Designing a nanobody against a Bacillaceae recombinase family protein

The target was a recombinase family protein from Bacillaceae, and the sequence used may represent one domain of it.

Target sequence: MLEQLKTAVGYVRFASLEDGGLQRSNAIVNYCTNKGILVEKILDDRESGYSPLVTRNGGCKLIDYVDSGEIDYIILSYLHELSRDNEELYHFLKLLKEKGIELIVLSSINIERSYFENLFKDFADRDFQLPRLERGYLYE

Starting nanobody (VHH) sequence: QVQLVESGGGLVQPGRSLRLSCAASGYTVSKYQNAWYRQAPGKQRELVASIFRSGDTLYADSVKGRFTISRDNGKNTVYLQMNSLKPEDTAVYYCNVQGINYWGQGTQVTVSS

Here is the predicted structure of the unmutated complex.
Amino acid sequence: MLEQLKTAVGYVRFASLEDGGLQRSNAIVNYCTNKGILVEKILDDRESGYSPLVTRNGGCKLIDYVDSGEIDYIILSYLHELSRDNEELYHFLKLLKEKGIELIVLSSINIERSYFENLFKDFADRDFQLPRLERGYLYE
Amino acid sequence: QVQLVESGGGLVQPGRSLRLSCAASGYTVSKYQNAWYRQAPGKQRELVASIFRSGDTLYADSVKGRFTISRDNGKNTVYLQMNSLKPEDTAVYYCNVQGINYWGQGTQVTVSS
């Protein structure tokens, strides 16, 4: 009777050796607890946001989850954890749209459609997954 | 009917250990993420530890290295082993199952000399 729950994969990227990544992982767990979302896994990397996602140990597994299409959500604390490369981000958001996967970001930073339209103004196709912002889960 | 029953709390001196149990019924613990939360007086409830369906674990910074979450699928029970207890660990500890967002009634842990 407890089947058919929405499922998610979380992703965090540590910018340094400090413990800030655990706070971000905990925020993802807390969000999912409050929303009744089942977390399959929280993937992680200790890499530059400019390194290609497919080359990261956690990043390549994240791509595998997306390609399978068997999850409903990807959840990040901050969008830049996924990528600081605008071209990579653009193509990833398009892939999410194609797979019907929603991106949820827990950042306090405003990431409205206009932000992405400006960020991707030089790309011809605007058919990408608009991330959903869910505030209140990070200390900032 | 989902039920979570926490046990194993008590009053202990600093440096001692306790093992909390969360006996679950109405669902299979291995099919869901299970977590321990705690709430100290006057504070918000905070995540202590999680165990994902994969068996991977996650801990709050304040307890990492001292606490261990585990599960026994045969007994349908989730555990929290708490070593090197400190007065700051004093709280009501709750187990939670993700997805259905069900909470036990909690078990009190008090660490005091």

The site comprised a helix running through target L22 to T33, a loop from G36 to E40, a strand bearing K41 and I42, and the N-terminal L2 and L5. The nanobody met this surface with its three complementarity-determining regions (CDRs) and part of its framework. Residues are numbered sequentially along each chain, not by an antibody scheme.

Every structure and binding effect described here was predicted by computation, not measured. Each variant was made from, and compared with, the best design up to that point, called the parent sequence.

1. The edit Y32F removed the hydroxyl from a CDR1 tyrosine that rested against target L2 and L5. It was predicted to be harmless but no improvement, and the parent sequence was kept. F32 still touched L5, although both it and binder I100 lost contact with L2. Neither the hydroxyl nor those L2 contacts appeared to contribute much.

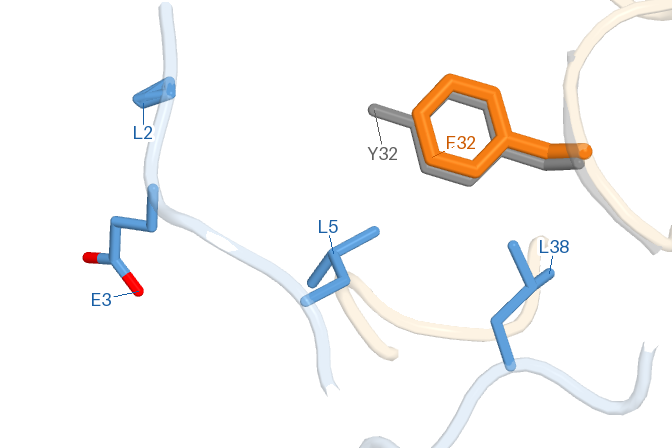
Binder edit Y32F near target L2, E3, L5 and L38, with the old side chain in gray, the new one in orange and target residues in blue. The close-ups each come from a single predicted structure, whose polar contacts are dashed; the text counts only contacts that most of the models share.

2. In CDR3, I100W put a large indole in place of an isoleucine that lay against target L2. Predicted binding was weaker, and the edit was dropped. The tryptophan could not be placed reliably, so contacts did not explain the result, but its ring may have been too bulky for the space beside the target's N-terminus.

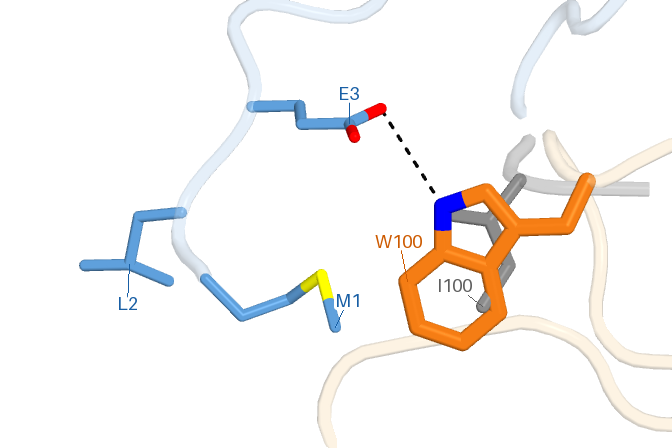
Binder edit I100W beside target M1, L2 and E3.

3. Y32W enlarged the CDR1 aromatic residue that contacted target L2 and L5. This edit was predicted to weaken binding and was not kept. The position of W32 was uncertain. Since phenylalanine had been tolerated, the site probably accommodated a single ring more readily than a fused pair.

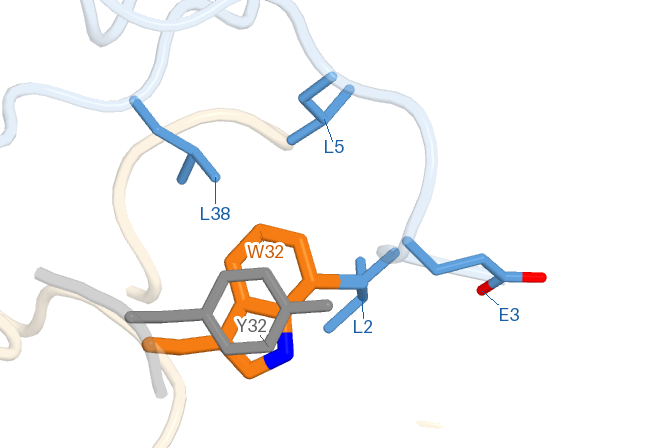
Binder edit Y32W with target L2, E3, L5 and L38.

4. N96G removed the side chain of an asparagine at the base of CDR3 that only grazed target T33. The edit was predicted to be harmful, and the parent sequence stood. No dependable pose emerged for G96, and the loss of so slight a contact was not an obvious explanation. Glycine may instead have loosened the backbone that supported the loop.

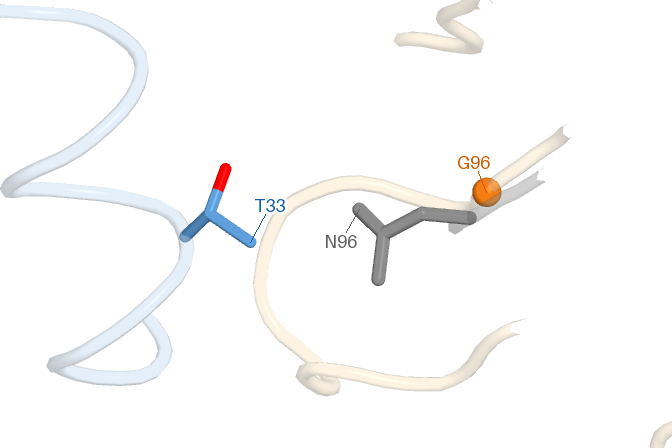
Binder edit N96G near target T33.

5. I100L moved the branch point of the CDR3 side chain that touched target L2, without changing its size. Predicted binding was stronger, and this variant became the parent sequence. L100 kept the L2 contact, while nearby binder Q98 gained a hydrogen bond to the backbone of target V39. Leucine branches farther from the main chain than isoleucine does, which may have let CDR3 settle more favorably against the target loop.

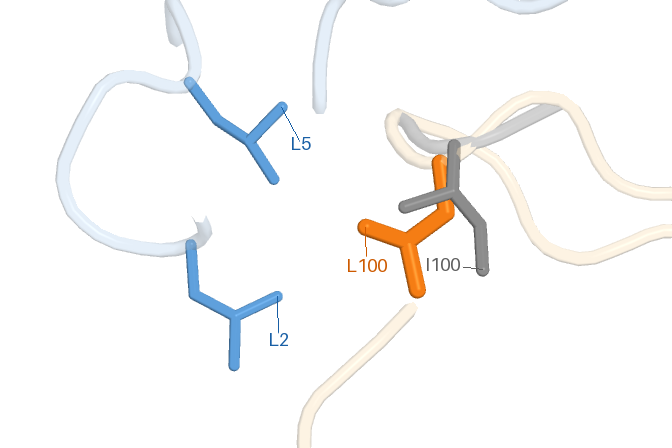
Binder edit I100L with target L2 and L5.

6. L58Y introduced a phenol ring in CDR2, where leucine lay along the target helix at S25, N26 and V29. It was predicted to weaken binding greatly and was discarded. No contacts could be assigned to Y58 with confidence. A long, flat ring may have been a poor match for a surface that suited leucine's branched shape.

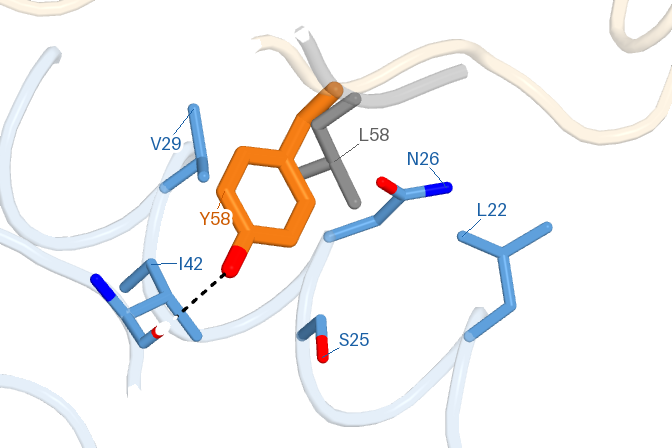
Binder edit L58Y among target L22, S25, N26, V29 and I42.

7. L58A cut the same leucine, with its contacts to target S25, N26 and V29, back to a methyl group. Predicted binding was much weaker, so leucine stayed. The model gave A58 no settled position. Alanine presumably could not reach across to the helix, which suggested that avoiding bulk was not enough and that the space had to be filled.

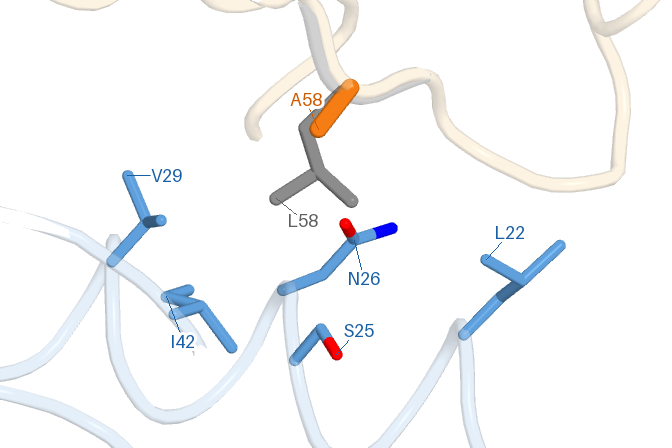
Binder edit L58A, laid onto the parent's pose, with target L22, S25, N26, V29 and I42.

8. L58N placed an amide of roughly leucine's size at the position facing target S25, N26 and V29. The edit was predicted to be very harmful and was rejected. N58 had no reliable placement, despite the possible hydrogen-bond partners nearby. Taken together, the tyrosine, alanine and asparagine variants implied that both leucine's shape and its nonpolar character mattered.

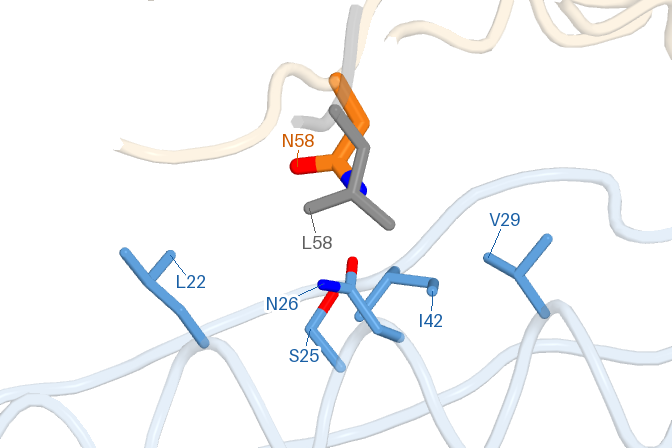
Binder edit L58N with target L22, S25, N26, V29 and I42.

9. F52M substituted a flexible thioether chain for the CDR2 ring that sat against target V29, V39 and I42. Binding was predicted to weaken, and the parent sequence was unchanged. Where M52 would lie remained unclear. Methionine is also hydrophobic, but it may have covered this patch less well than a rigid ring, and it has more freedom to lose on binding.

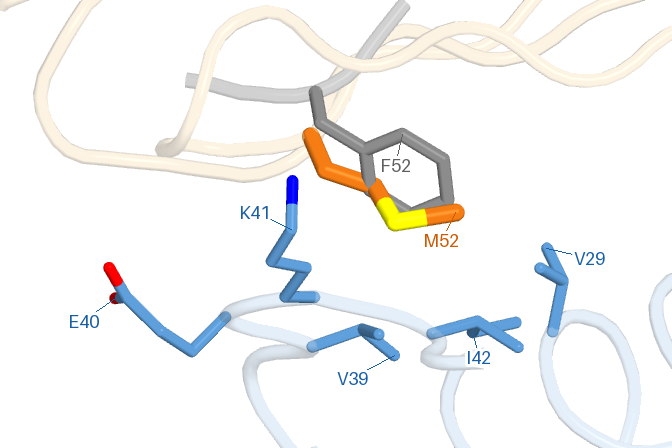
Binder edit F52M beside target V29, V39, E40, K41 and I42.

10. Y59N shortened a CDR2 residue that made only glancing contact with target N26. Predicted binding was essentially unchanged, and the edit was not carried forward. N59 brushed target L22 and N26, while binder L100 lost its contact with L2. The tyrosine ring therefore seemed to add little to the interface.

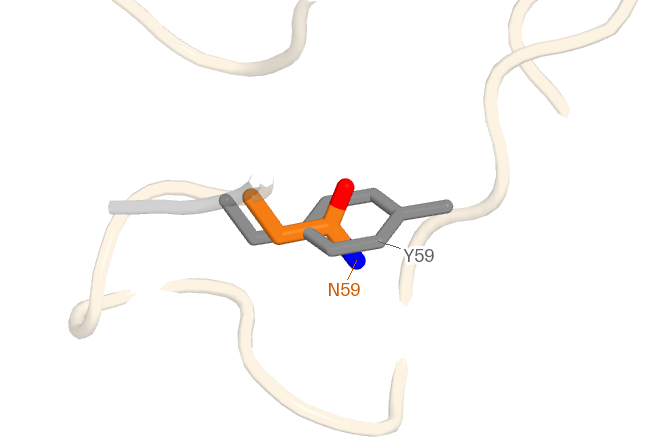
Binder edit Y59N, with no target residue close enough to be drawn.

11. N101P put proline into CDR3 in place of an asparagine that lightly touched target T33. The variant had much weaker predicted binding and was set aside. P101 could not be located with confidence, and the old contact offered little explanation. Proline restricts the backbone and lacks an amide hydrogen, so it may have distorted the loop carrying binder Q98 and L100.

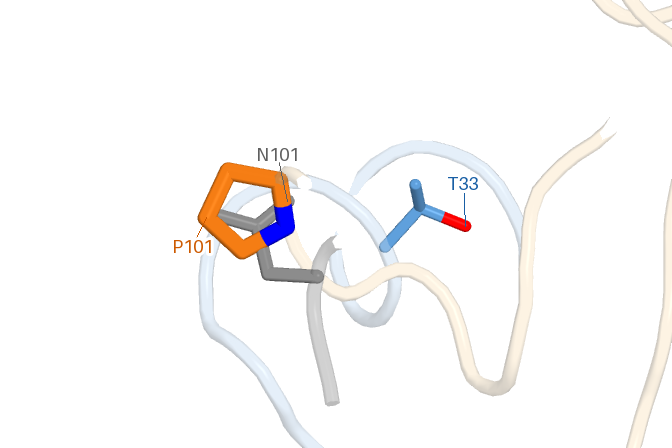
Binder edit N101P, laid onto the parent's pose, near target T33.

12. G99A added a methyl group to a CDR3 glycine that skimmed target L5, G36 and I37. A large loss of binding strength was predicted, and glycine was retained. The pose of A99 was unresolved. There may have been no room for a side chain so near the target loop, or CDR3 may have needed backbone angles that only glycine adopts easily.

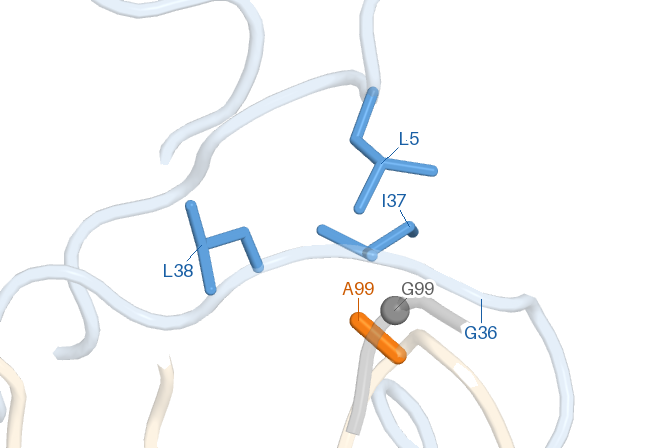
Binder edit G99A with target L5, G36, I37 and L38.

13. L100F exchanged the CDR3 leucine that contacted target L2 for an aromatic residue. This was predicted to be harmful, and L100 remained. F100 had no trustworthy pose. With tryptophan also disfavored and leucine preferred to isoleucine, the position appeared to depend on a particular aliphatic shape more than on hydrophobic area.

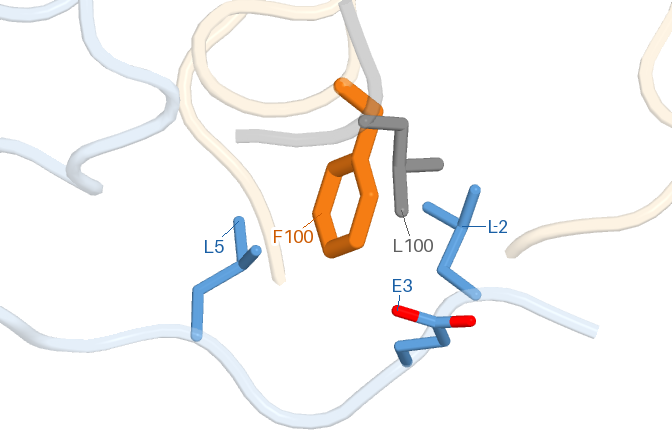
Binder edit L100F beside target L2, E3 and L5.

14. R53Q removed the charge from a CDR2 arginine that leaned on target L38 and formed a salt bridge with E40. Predicted binding was far weaker, and the edit was abandoned. No firm contacts could be identified for Q53. Glutamine can form hydrogen bonds but is shorter and neutral, so loss of the ion pair was a likely cause, perhaps along with the L38 packing.

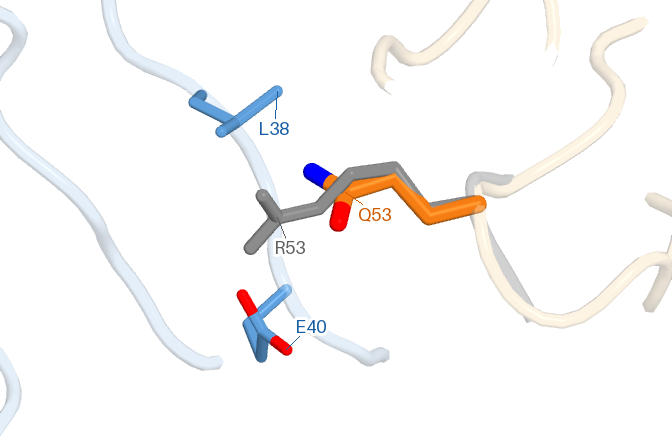
Binder edit R53Q, laid onto the parent's pose, with target L38 and E40.

15. S54D placed a carboxylate in CDR2, at a serine that had no consistent contact with the target. The edit was predicted to be helpful and joined I100L in the parent sequence. D54 formed a salt bridge with target K41, which was already paired with binder D56, while binder F52 lost its contact with V29. The added attraction to the lysine probably outweighed that loss of packing.

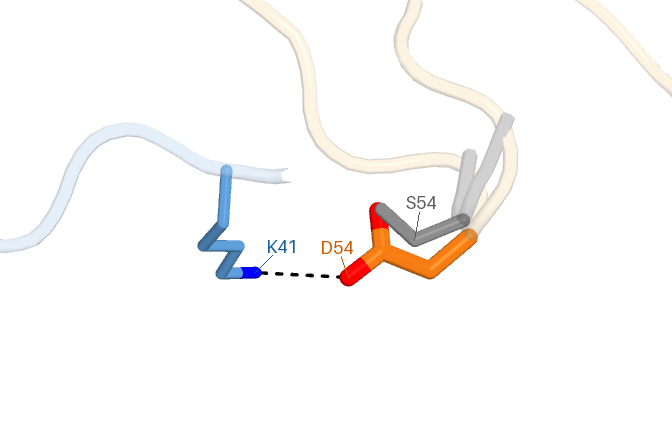
Binder edit S54D near target K41.

16. R53Y put an aromatic ring in place of the arginine that engaged target L38 and E40. It was predicted to weaken binding severely, so arginine was kept. The placement of Y53 was doubtful. Tyrosine could in principle pack against a leucine, but like glutamine it could not supply a positive charge, which again pointed to the E40 salt bridge.

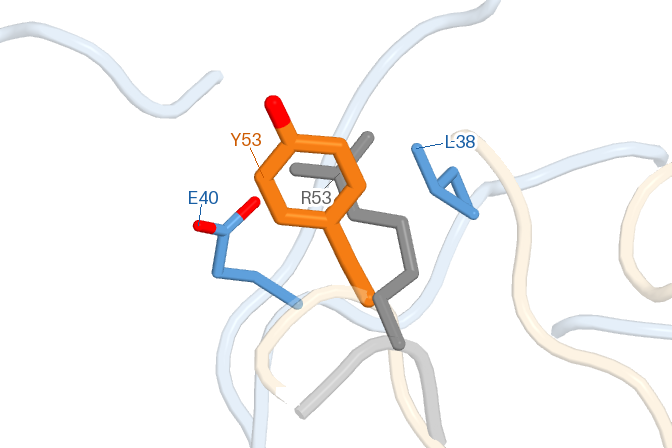
Binder edit R53Y with target L38 and E40.

17. G99D introduced an acidic side chain at the CDR3 glycine lying just within reach of target L5, G36 and I37. The prediction was for much weaker binding, and the parent sequence stayed as it was. D99 took no well-defined position. Burying a charge among these nonpolar residues would be costly, but the similar result with alanine suggested that losing glycine was itself the problem.

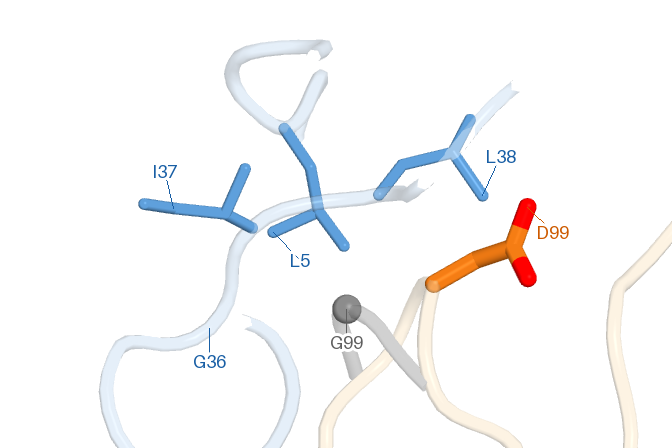
Binder edit G99D among target L5, G36, I37 and L38.

18. Q33L replaced a polar CDR1 residue, in marginal contact with target V29, L38 and V39, with a nonpolar one. This edit was predicted to strengthen binding greatly and was carried forward. L33 packed against V29. Elsewhere, binder Y32 gained contact with target L38, R53 added packing against E40, and the backbone of Y59 formed a hydrogen bond to N26, while binder D61 lost contact with L22. Leucine probably suited the hydrophobic patch better than an amide did, and the scattered changes suggested a small resettling of the whole interface.

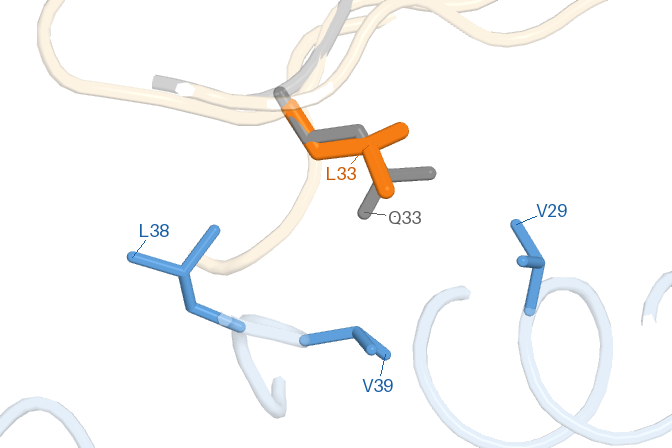
Binder edit Q33L beside target V29, L38 and V39.

The best design overall was Q33L/S54D/I100L. Its predicted binding was much stronger than that of the starting nanobody, and its interface was modelled with confidence.

Final sequence: QVQLVESGGGLVQPGRSLRLSCAASGYTVSKYLNAWYRQAPGKQRELVASIFRDGDTLYADSVKGRFTISRDNGKNTVYLQMNSLKPEDTAVYYCNVQGLNYWGQGTQVTVSS

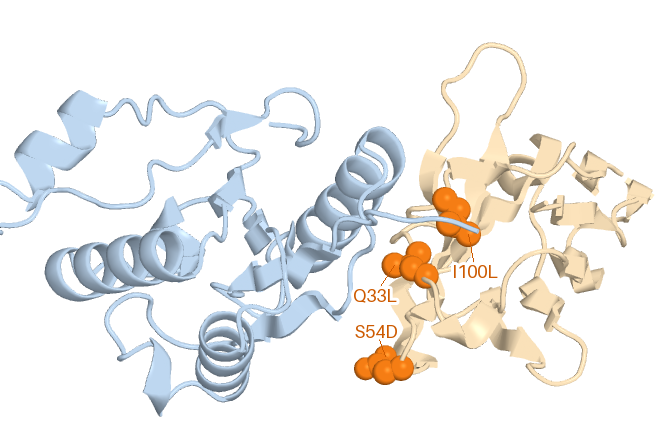
The final complex, with the target in pale blue, the binder in pale orange and the side chains changed by Q33L/S54D/I100L as orange spheres.

For this target, the predictions favored a closely fitted hydrophobic center with complementary charges beside it. In the center, binder L33 met target V29, the ring of F52 covered V39, K41 and I42, and L58 lay against L22, S25 and N26. Alongside, the preferred residues were a positive arginine at binder position 53 for target E40 and an aspartate at 54, joining D56, for target K41. In CDR3, the predictions favored glycine at 99 and leucine at 100, near target L2.

Several unedited binder residues also carried the modelled interface, although their side-chain requirements went untested. Q98 hydrogen-bonded to target T33 and to the backbone of V29 and V39, Y37 hydrogen-bonded to N30 and T33, and L47 and W103 packed against the helix.

The predictions tolerated phenylalanine at binder position 32 and asparagine at 59. They argued against tryptophan at 32, aromatic residues at 100, methionine at 52, neutral residues at 53, and larger, smaller or polar replacements for L58. They also disfavored edits likely to alter the CDR3 backbone, namely adding glycine at 96, replacing it at 99 or introducing proline at 101, even though the original residues scarcely touched the target.